# A nanobody interface on steroid delta-isomerase

The surface covered by the nanobody (VHH) on its target, a steroid delta-isomerase from Actinomycetes, drew on helices, strands and several loops. It combined aliphatic and aromatic side chains with polar and acidic ones.

Target sequence: MTVTREQVLAVVQSYCDLLTSGTAAQIADLYADDATVEDPLGADVLKGREAIQGFYATIEPLDRHGELKLVRATNNEAAFNFELTIKHANGGMVIAPIDVMTFDDNGKITSMRAFWTQDDIKQL

Starting nanobody: QLQLVESGGGLVQAGGSMRLSCAASGSGYGYTMGWHRQAPGKQRELVAAIFAGEIKYDDSVKGRFTISRDNTKNTVYLQMNSLKVEDTAVYYCARQKVYDPDKIYWGQGTQVTVSS

Predicted structure:
């Protein structure tokens, strides 16, 4: 069985929704057990559940909102742009990455590469 | 509580080299790390910063200074070559959360003195 484009799009939307209100464990559950994350490109590549969940734990306590802006997908890959808005006491920021994901036949993310630099952050 | 421990400062002749180190406690995820310096009577200024694969240098040190990072030891380095008398300053390690820029953590500073 092969993952469908519809399943891939649903996972991408779920990822963005969990960036708003999900736990690090919920986000990590979207990933295959041996998946990789490079976020942003040039960071050390994170491998496996513990590292990936630890990464998302850094944003879990923040006042955050994720919004999918544009997605293109095949049966087993997607590229998408989203905005992550983070509010804090002295204002906030919007980060607008482009992510590229690959998927296994069960619809789990096998790799994620995020394209952004600090110049892609807007201060509020 | 996050702690930053600098080492490697001292006296060096102009044209010489020196390497600074900064070890950080705690998780390194989501932080920019870097070096700032403050010469007598001047404001503290950015020297170099590293976030993931993105590196930024002040124009006055480009080609002479190199910042690098060992995430396994949670340590950032500043290799300073072709040192000039103008590089004399207290050098501070800094760590800043990308997602909360008001949270800057400073080291105690290490003196670098370049003599002619």
């Amino acid at each position: 069985m092969t993952v469908t484009r519809e399943q891939v799009l649903a996972v991408v939307q779920s990822y963005c929704d969990l960036l708003t209100s999900g736990t690090a464990a919920q986000i990590a559950d979207l990933y295959a057990d041996d998946a990789t994350v490079e976020d942003p490109l040039g960071a050390d590549v994170l491998k496996g559940r513990e590292a990936i969940q630890g990464f998302y734990a850094t944003i879990e306590p923040l006042d955050r909102h994720g919004e999918l802006k544009l997605v293109r997908a095949t049966n087993n890959e997607a590229a998408f742009n989203f905005e992550l808005t983070i509010k804090h006491a002295n204002g906030g920021m919007v980060i607008a990455p482009i992510d590229v994901m690959t998927f296994d036949d069960n619809g789990k993310i096998t790799s994620m590469r995020a394209f952004w630099t600090q110049d892609d952050i807007k201060q509020l | 509580q996050l702690q930053l421990v600098e080492s490697g400062g001292g006296l060096v002749q102009a044209g010489g080299s020196m390497r600074l180190s900064c070890a950080a406690s705690g998780s390194g995820y989501g932080y920019t790390m870097g070096w700032h310096r403050q010469a007598p009577g001047k404001q503290r200024e950015l020297v170099a910063a590293i976030f993931a694969g993105e590196i930024k240098y002040d124009d006055s040190v480009k080609g002479r200074f190199t910042i690098s990072r060992d995430n396994t030891k949670n340590t950032v380095y500043l290799q300073m070559n072709s040192l000039k008398v103008e590089d004399t300053a207290v050098y501070y390690c800094a760590r800043q959360k990308v997602y909360d820029p008001d949270k800057i953590y400073w080291g105690q500073g290490t003196q670098v003195t370049v003599s002619s």

All structures and binding effects were computed rather than measured, and may be mistaken. Residues were numbered sequentially along each chain, without an antibody scheme. Each variant was built on and compared with the reference, the best design up to that point.

In the starting model, the binder's Tyr29 (CDR1) lay against target Leu46 and Phe55, and its Phe51 (CDR2) against target Pro40, Trp116 and Gln118. Its Tyr99 (CDR3) sat among aliphatic side chains, while framework Asn71 hydrogen-bonded to target Asp44.

## The CDR1 and CDR3 contacts

Predicted binding strength for the Gly30→Asn variant was higher than for the starting design. The CDR1 glycine had made no lasting contact, whereas asparagine rested against Phe55 and hydrogen-bonded to Thr58 in a target helix. Its short amide seemed well suited to that polar neighbour, and the variant became the reference.

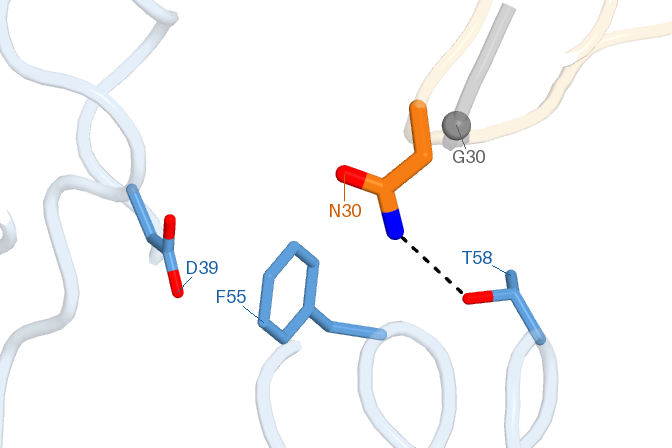
Gly30→Asn, with the old residue in gray, the new side chain in orange and target Asp39, Phe55 and Thr58 in blue. The close-ups each come from a single predicted structure, whose polar contacts are dashed; a bond that most other predictions lack is treated as absent in the text.

With Pro101→Leu swapped in, the nanobody ended up a weaker predicted binder. The CDR3 proline had lain against target Met93, but leucine only grazed target Met93 and Gln123, and the binder's Asn30 lost its hydrogen bond. Proline, which may have helped to shape the loop, was kept.

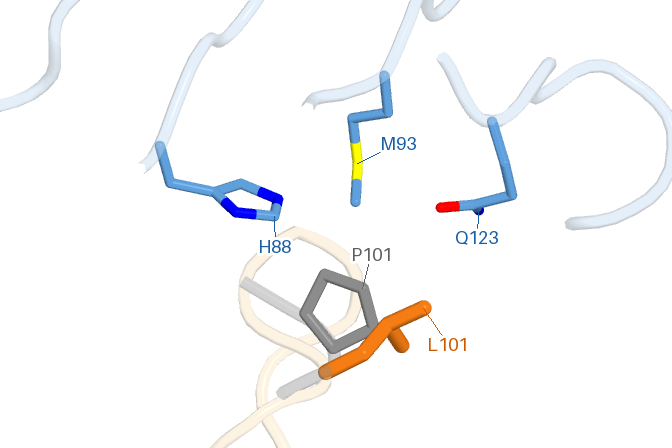
Pro101→Leu beside target His88, Met93 and Gln123.

The Gly53→Arg + Tyr99→Phe mutations enhanced predicted affinity. In CDR2, arginine settled against target Gly42, which glycine had only brushed. In CDR3, phenylalanine retained target Ile59, Ile86 and Ile95, gave up Leu62 and added Met93 and Trp116. Shedding a hydroxyl plausibly suited these nonpolar surroundings, although neither mutation was tested alone. Both were carried forward.

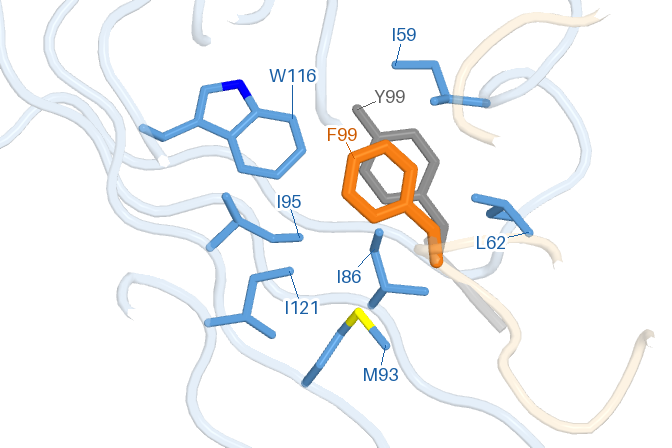
Tyr99→Phe among target Ile59, Leu62, Ile86, Met93, Ile95 and Trp116.

## CDR2 and the surface around target Trp116

As long as Glu54→His + Pro101→Tyr was included, the binder was expected to fall far short of the reference. Histidine in CDR2 still met target Thr117 but lost glutamate's contact with target Gln118, including a hydrogen bond to its backbone. Tyrosine kept target Met93 and added Gln123, while the binder's Asn30 lost its bond to target Thr58. The two missing hydrogen bonds may have mattered, but the cost could not be divided between the mutations.

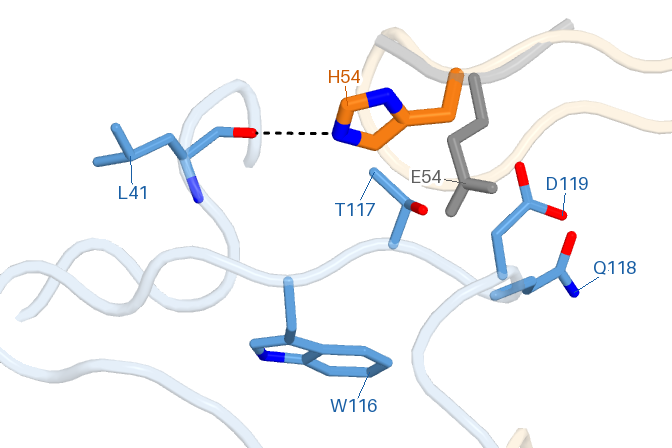
Glu54→His near target Thr117, Gln118 and Asp119.

Modelled binding for the Phe51→Arg + Pro101→Leu variant was far weaker than for the reference. Arginine retained target Trp116 but lost Pro40 and Gln118, and the binder's Phe99 also parted from target Trp116. Leucine preserved the contact with target Met93. A flexible, charged chain was probably a poor substitute for the ring, though the leucine had already been unfavourable alone.

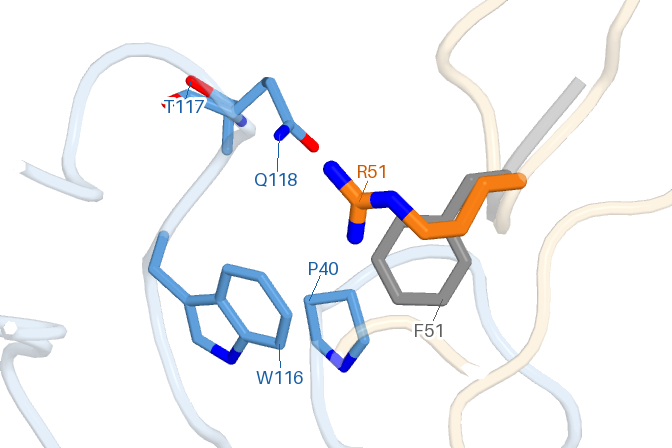
Phe51→Arg with target Pro40, Trp116, Thr117 and Gln118.

Swapping in Phe51→Trp left the nanobody a weaker binder in the prediction. Tryptophan met the same target residues, Pro40, Trp116 and Gln118, and the binder's Asn30 picked up contact with target Phe55. The contacts did not explain the decline.

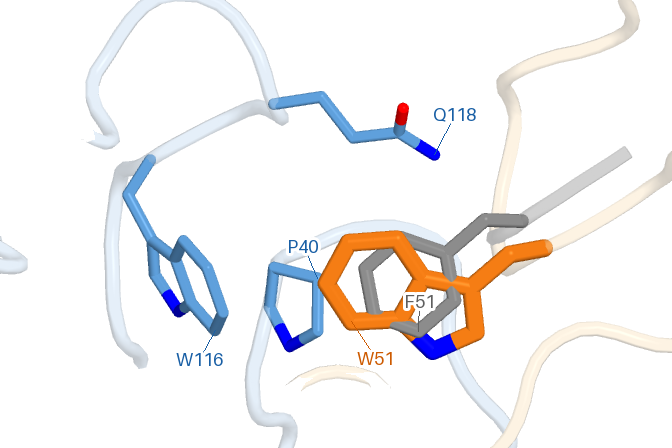
Phe51→Trp with target Pro40, Trp116 and Gln118.

The Phe51→Gln + Glu54→Lys mutations reduced computed affinity. Glutamine kept target Trp116, lost Pro40 and hydrogen-bonded to target Gln118, as did the binder's Thr32. Lysine exchanged the contacts with target Thr117 and Gln118, backbone bond included, for a salt bridge to target Asp119. The new polar interactions apparently did not repay what had been given up.

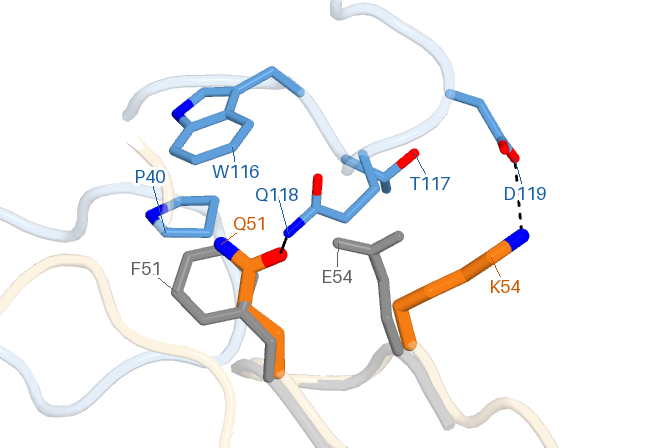
Phe51→Gln + Glu54→Lys with target Pro40, Trp116, Thr117, Gln118 and Asp119.

With Phe51→Glu included, the binder was predicted to underperform the reference by a wide margin. Like glutamine, glutamate touched target Trp116 and hydrogen-bonded to Gln118 but left Pro40. Removing water from a carboxylate is costly, and one hydrogen bond probably could not compensate in so nonpolar a site.

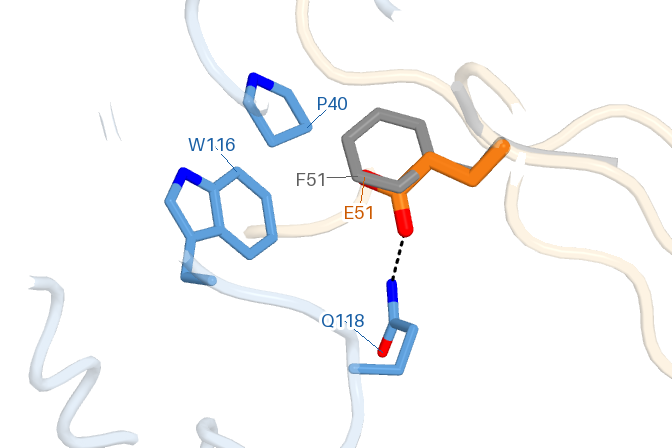
Phe51→Glu beside target Pro40, Trp116 and Gln118.

## The binder's aromatic positions

Predicted binding for the Tyr29→Trp + Ala52→Val variant was weaker than for the reference. Tyrosine had spanned target Leu46, Gly54, Phe55 and Thr58, whereas tryptophan reached only the last two. Valine in CDR2 kept alanine's contacts with target Pro40, Gly42 and Ala43, and the binder's Pro101 and Asp102 gained interactions with target His88. Either enlarged side chain could have fitted less well.

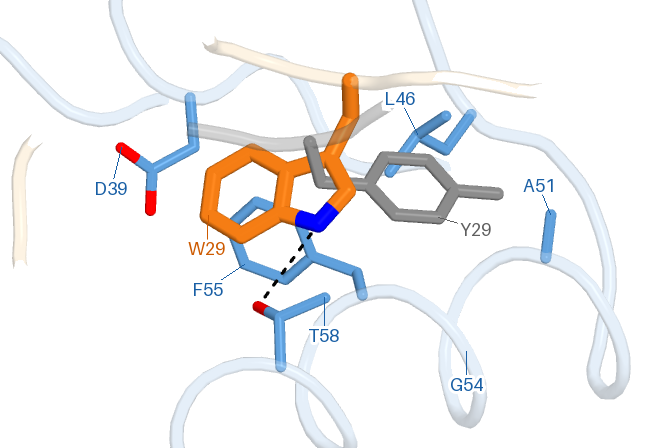
Tyr29→Trp with target Leu46, Gly54, Phe55 and Thr58.

Once Phe51→Val was swapped in, the nanobody became a much weaker predicted binder. Valine lost target Pro40 and Trp116 and scarcely reached Gln118, suggesting that hydrophobicity without sufficient size was inadequate. The binder's Phe99 also lost target Trp116, and its Glu54 came close to the like charge of target Asp119.

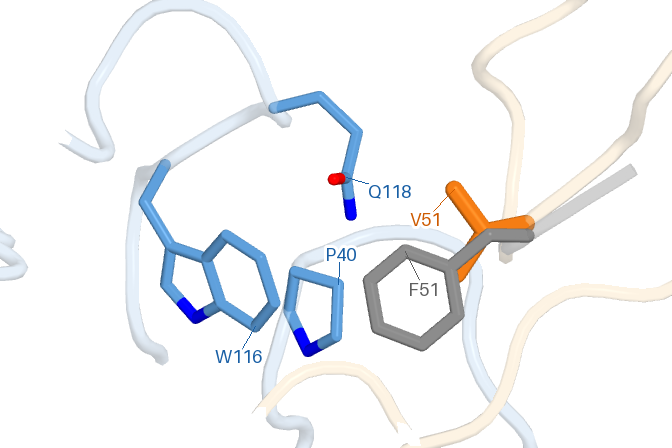
Phe51→Val near target Pro40, Trp116 and Gln118.

The Phe99→Arg mutation lowered modelled affinity. Arginine formed a salt bridge with target Asp39 and retained Ile86 and Ile95, but lost Ile59, Met93 and Trp116. Elsewhere, binder residues Tyr29, Asn30 and Asp100 gained contacts, although Asn30 lost its hydrogen bond. This hydrophobic region seemed to prefer a ring even with a charge partner in reach.

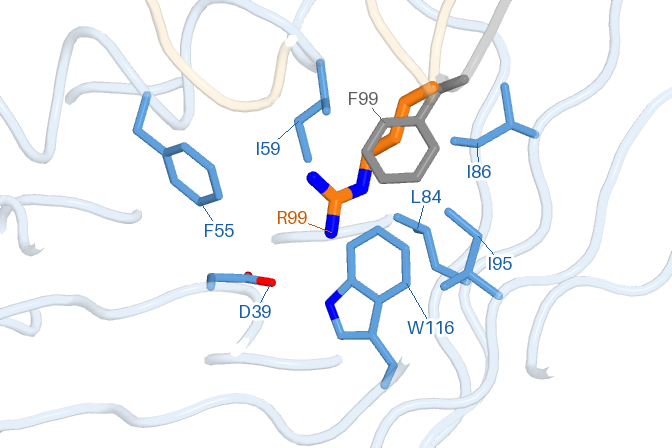
Phe99→Arg among target Asp39, Ile59, Ile86, Ile95 and Trp116.

## Target Thr58 and the CDR2 and CDR3 loops

As long as Lys97→His was present, the binder was expected to outbind the reference. The CDR3 lysine had had no stable partner, whereas histidine hydrogen-bonded to the backbone of target Thr58. The binder's Asp100 gained target Leu62 and its Pro101 moved from target Met93 to His88, while its Tyr29 and Phe99 lost target Thr58 and Ile59, respectively. The new bond may have anchored the loop in a better position. This variant became the reference.

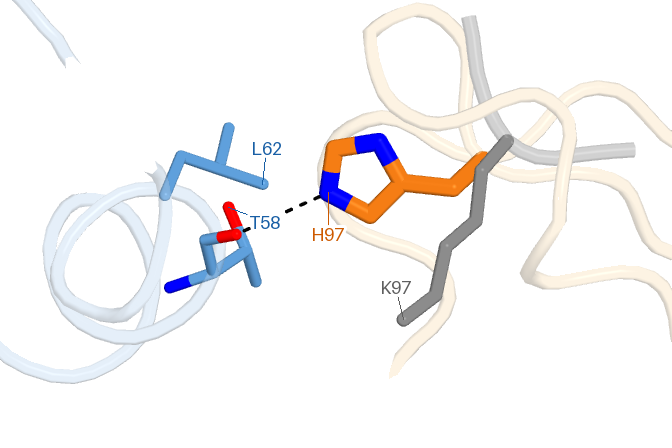
Lys97→His with target Thr58 and Leu62.

Computed binding strength for the Phe51→Thr + Pro101→Met variant was far lower than for the reference. Phenylalanine had engaged target Pro40, Trp116 and Gln118, and proline target His88. The mutant could not be placed reliably on the target, so no new contacts could be interpreted.

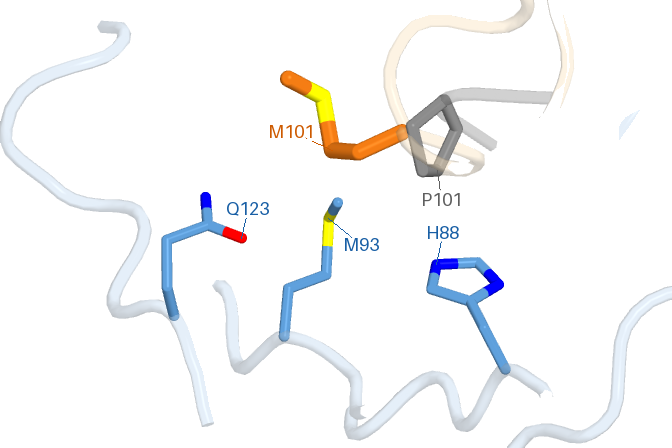
Pro101→Met with target His88, Met93 and Gln123.

Introducing Glu54→Asn gave a weaker predicted binder. Asparagine only skimmed target Thr117, Gln118 and Asp119, and the bond to the Gln118 backbone disappeared, although the binder's Phe99 regained target Ile59. Glutamate's reach and carboxylate together probably made that bond possible.

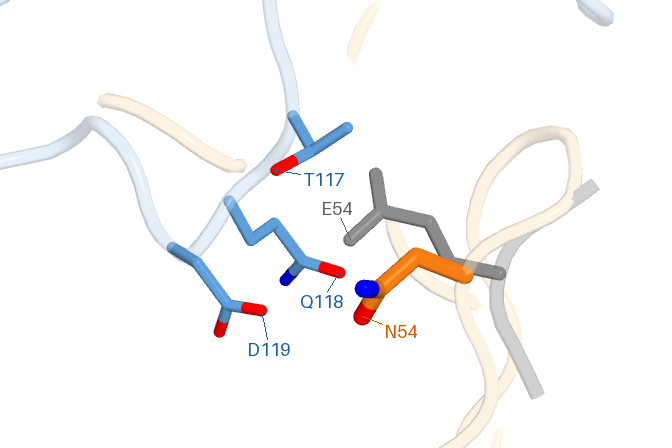
Glu54→Asn beside target Thr117, Gln118 and Asp119.

The Phe51→Leu mutation reduced predicted affinity. Leucine held target Trp116 and Gln118 but not Pro40. The binder's Tyr29 and Asn30 gained helix contacts, while its Glu54 approached the negatively charged target Asp119. A branched aliphatic chain appeared to replace the flat ring only in part.

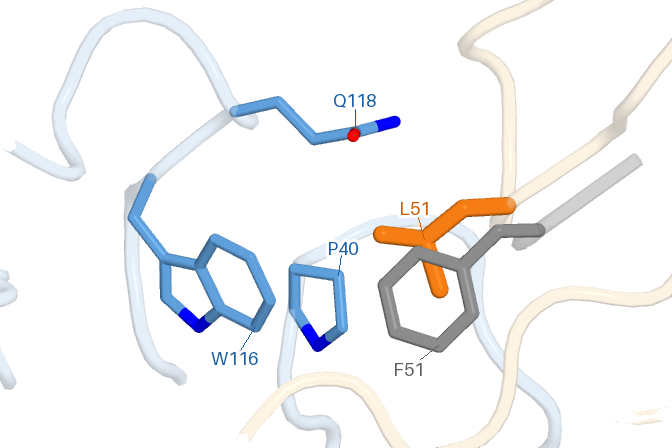
Phe51→Leu with target Pro40, Trp116 and Gln118.

With Arg53→Val + His97→Asn included, the binder was expected to underperform the reference. Valine still lay against target Gly42, but asparagine hardly reached target Thr58 and lacked the backbone bond. The binder's Ala52 lost target Gly42, its Phe99 traded target Met93 for Ile59, and CDR1 gained helix contacts. The missing bond was a plausible cause, although the mutations were not separated.

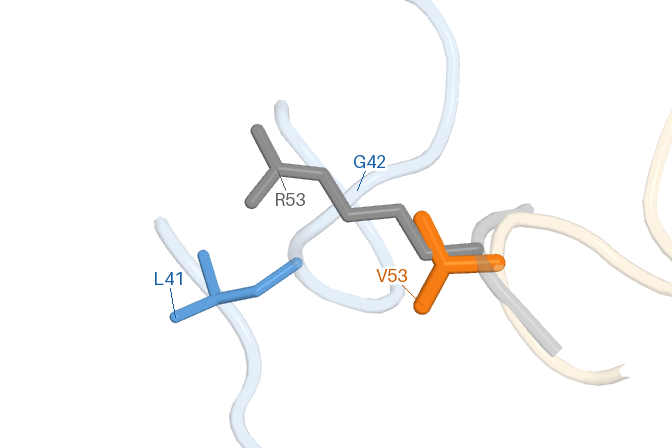
Arg53→Val beside target Leu41 and Gly42.

## The interface as a whole

The best design carried Gly30→Asn + Gly53→Arg + Lys97→His + Tyr99→Phe. It was predicted to bind far better than the starting nanobody, and its interface was modelled with confidence.

Final nanobody: QLQLVESGGGLVQAGGSMRLSCAASGSGYNYTMGWHRQAPGKQRELVAAIFAREIKYDDSVKGRFTISRDNTKNTVYLQMNSLKVEDTAVYYCARQHVFDPDKIYWGQGTQVTVSS

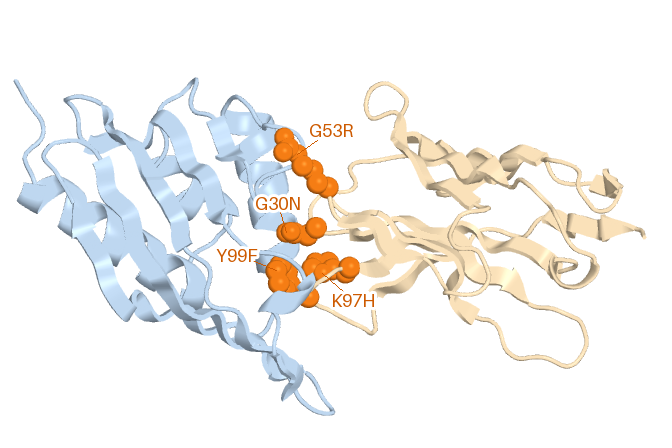
The final complex, with the target in pale blue, the binder in pale orange and side chains that differ from the start as orange spheres.

The predictions favoured a binder with three aromatic supports: Tyr29 against target Leu46 and Phe55, Phe51 across target Pro40, Trp116 and Gln118, and Phe99 among target Ile86, Met93, Ile95, Trp116 and Ile121. Around these they favoured polar side chains able to reach hydrogen-bond partners, with the binder's Asn30 and His97 engaging target Thr58 and its Glu54 the backbone of target Gln118. Proline remained preferable at binder position 101, while the separate value of its Arg53 was unresolved.

The changes to avoid were smaller, larger or charged replacements for the binder's Phe51, a positive charge at its position 99, and mutations that sacrificed bonds to the target backbone. No variant that gained a salt bridge at the expense of these interactions was predicted to bind better.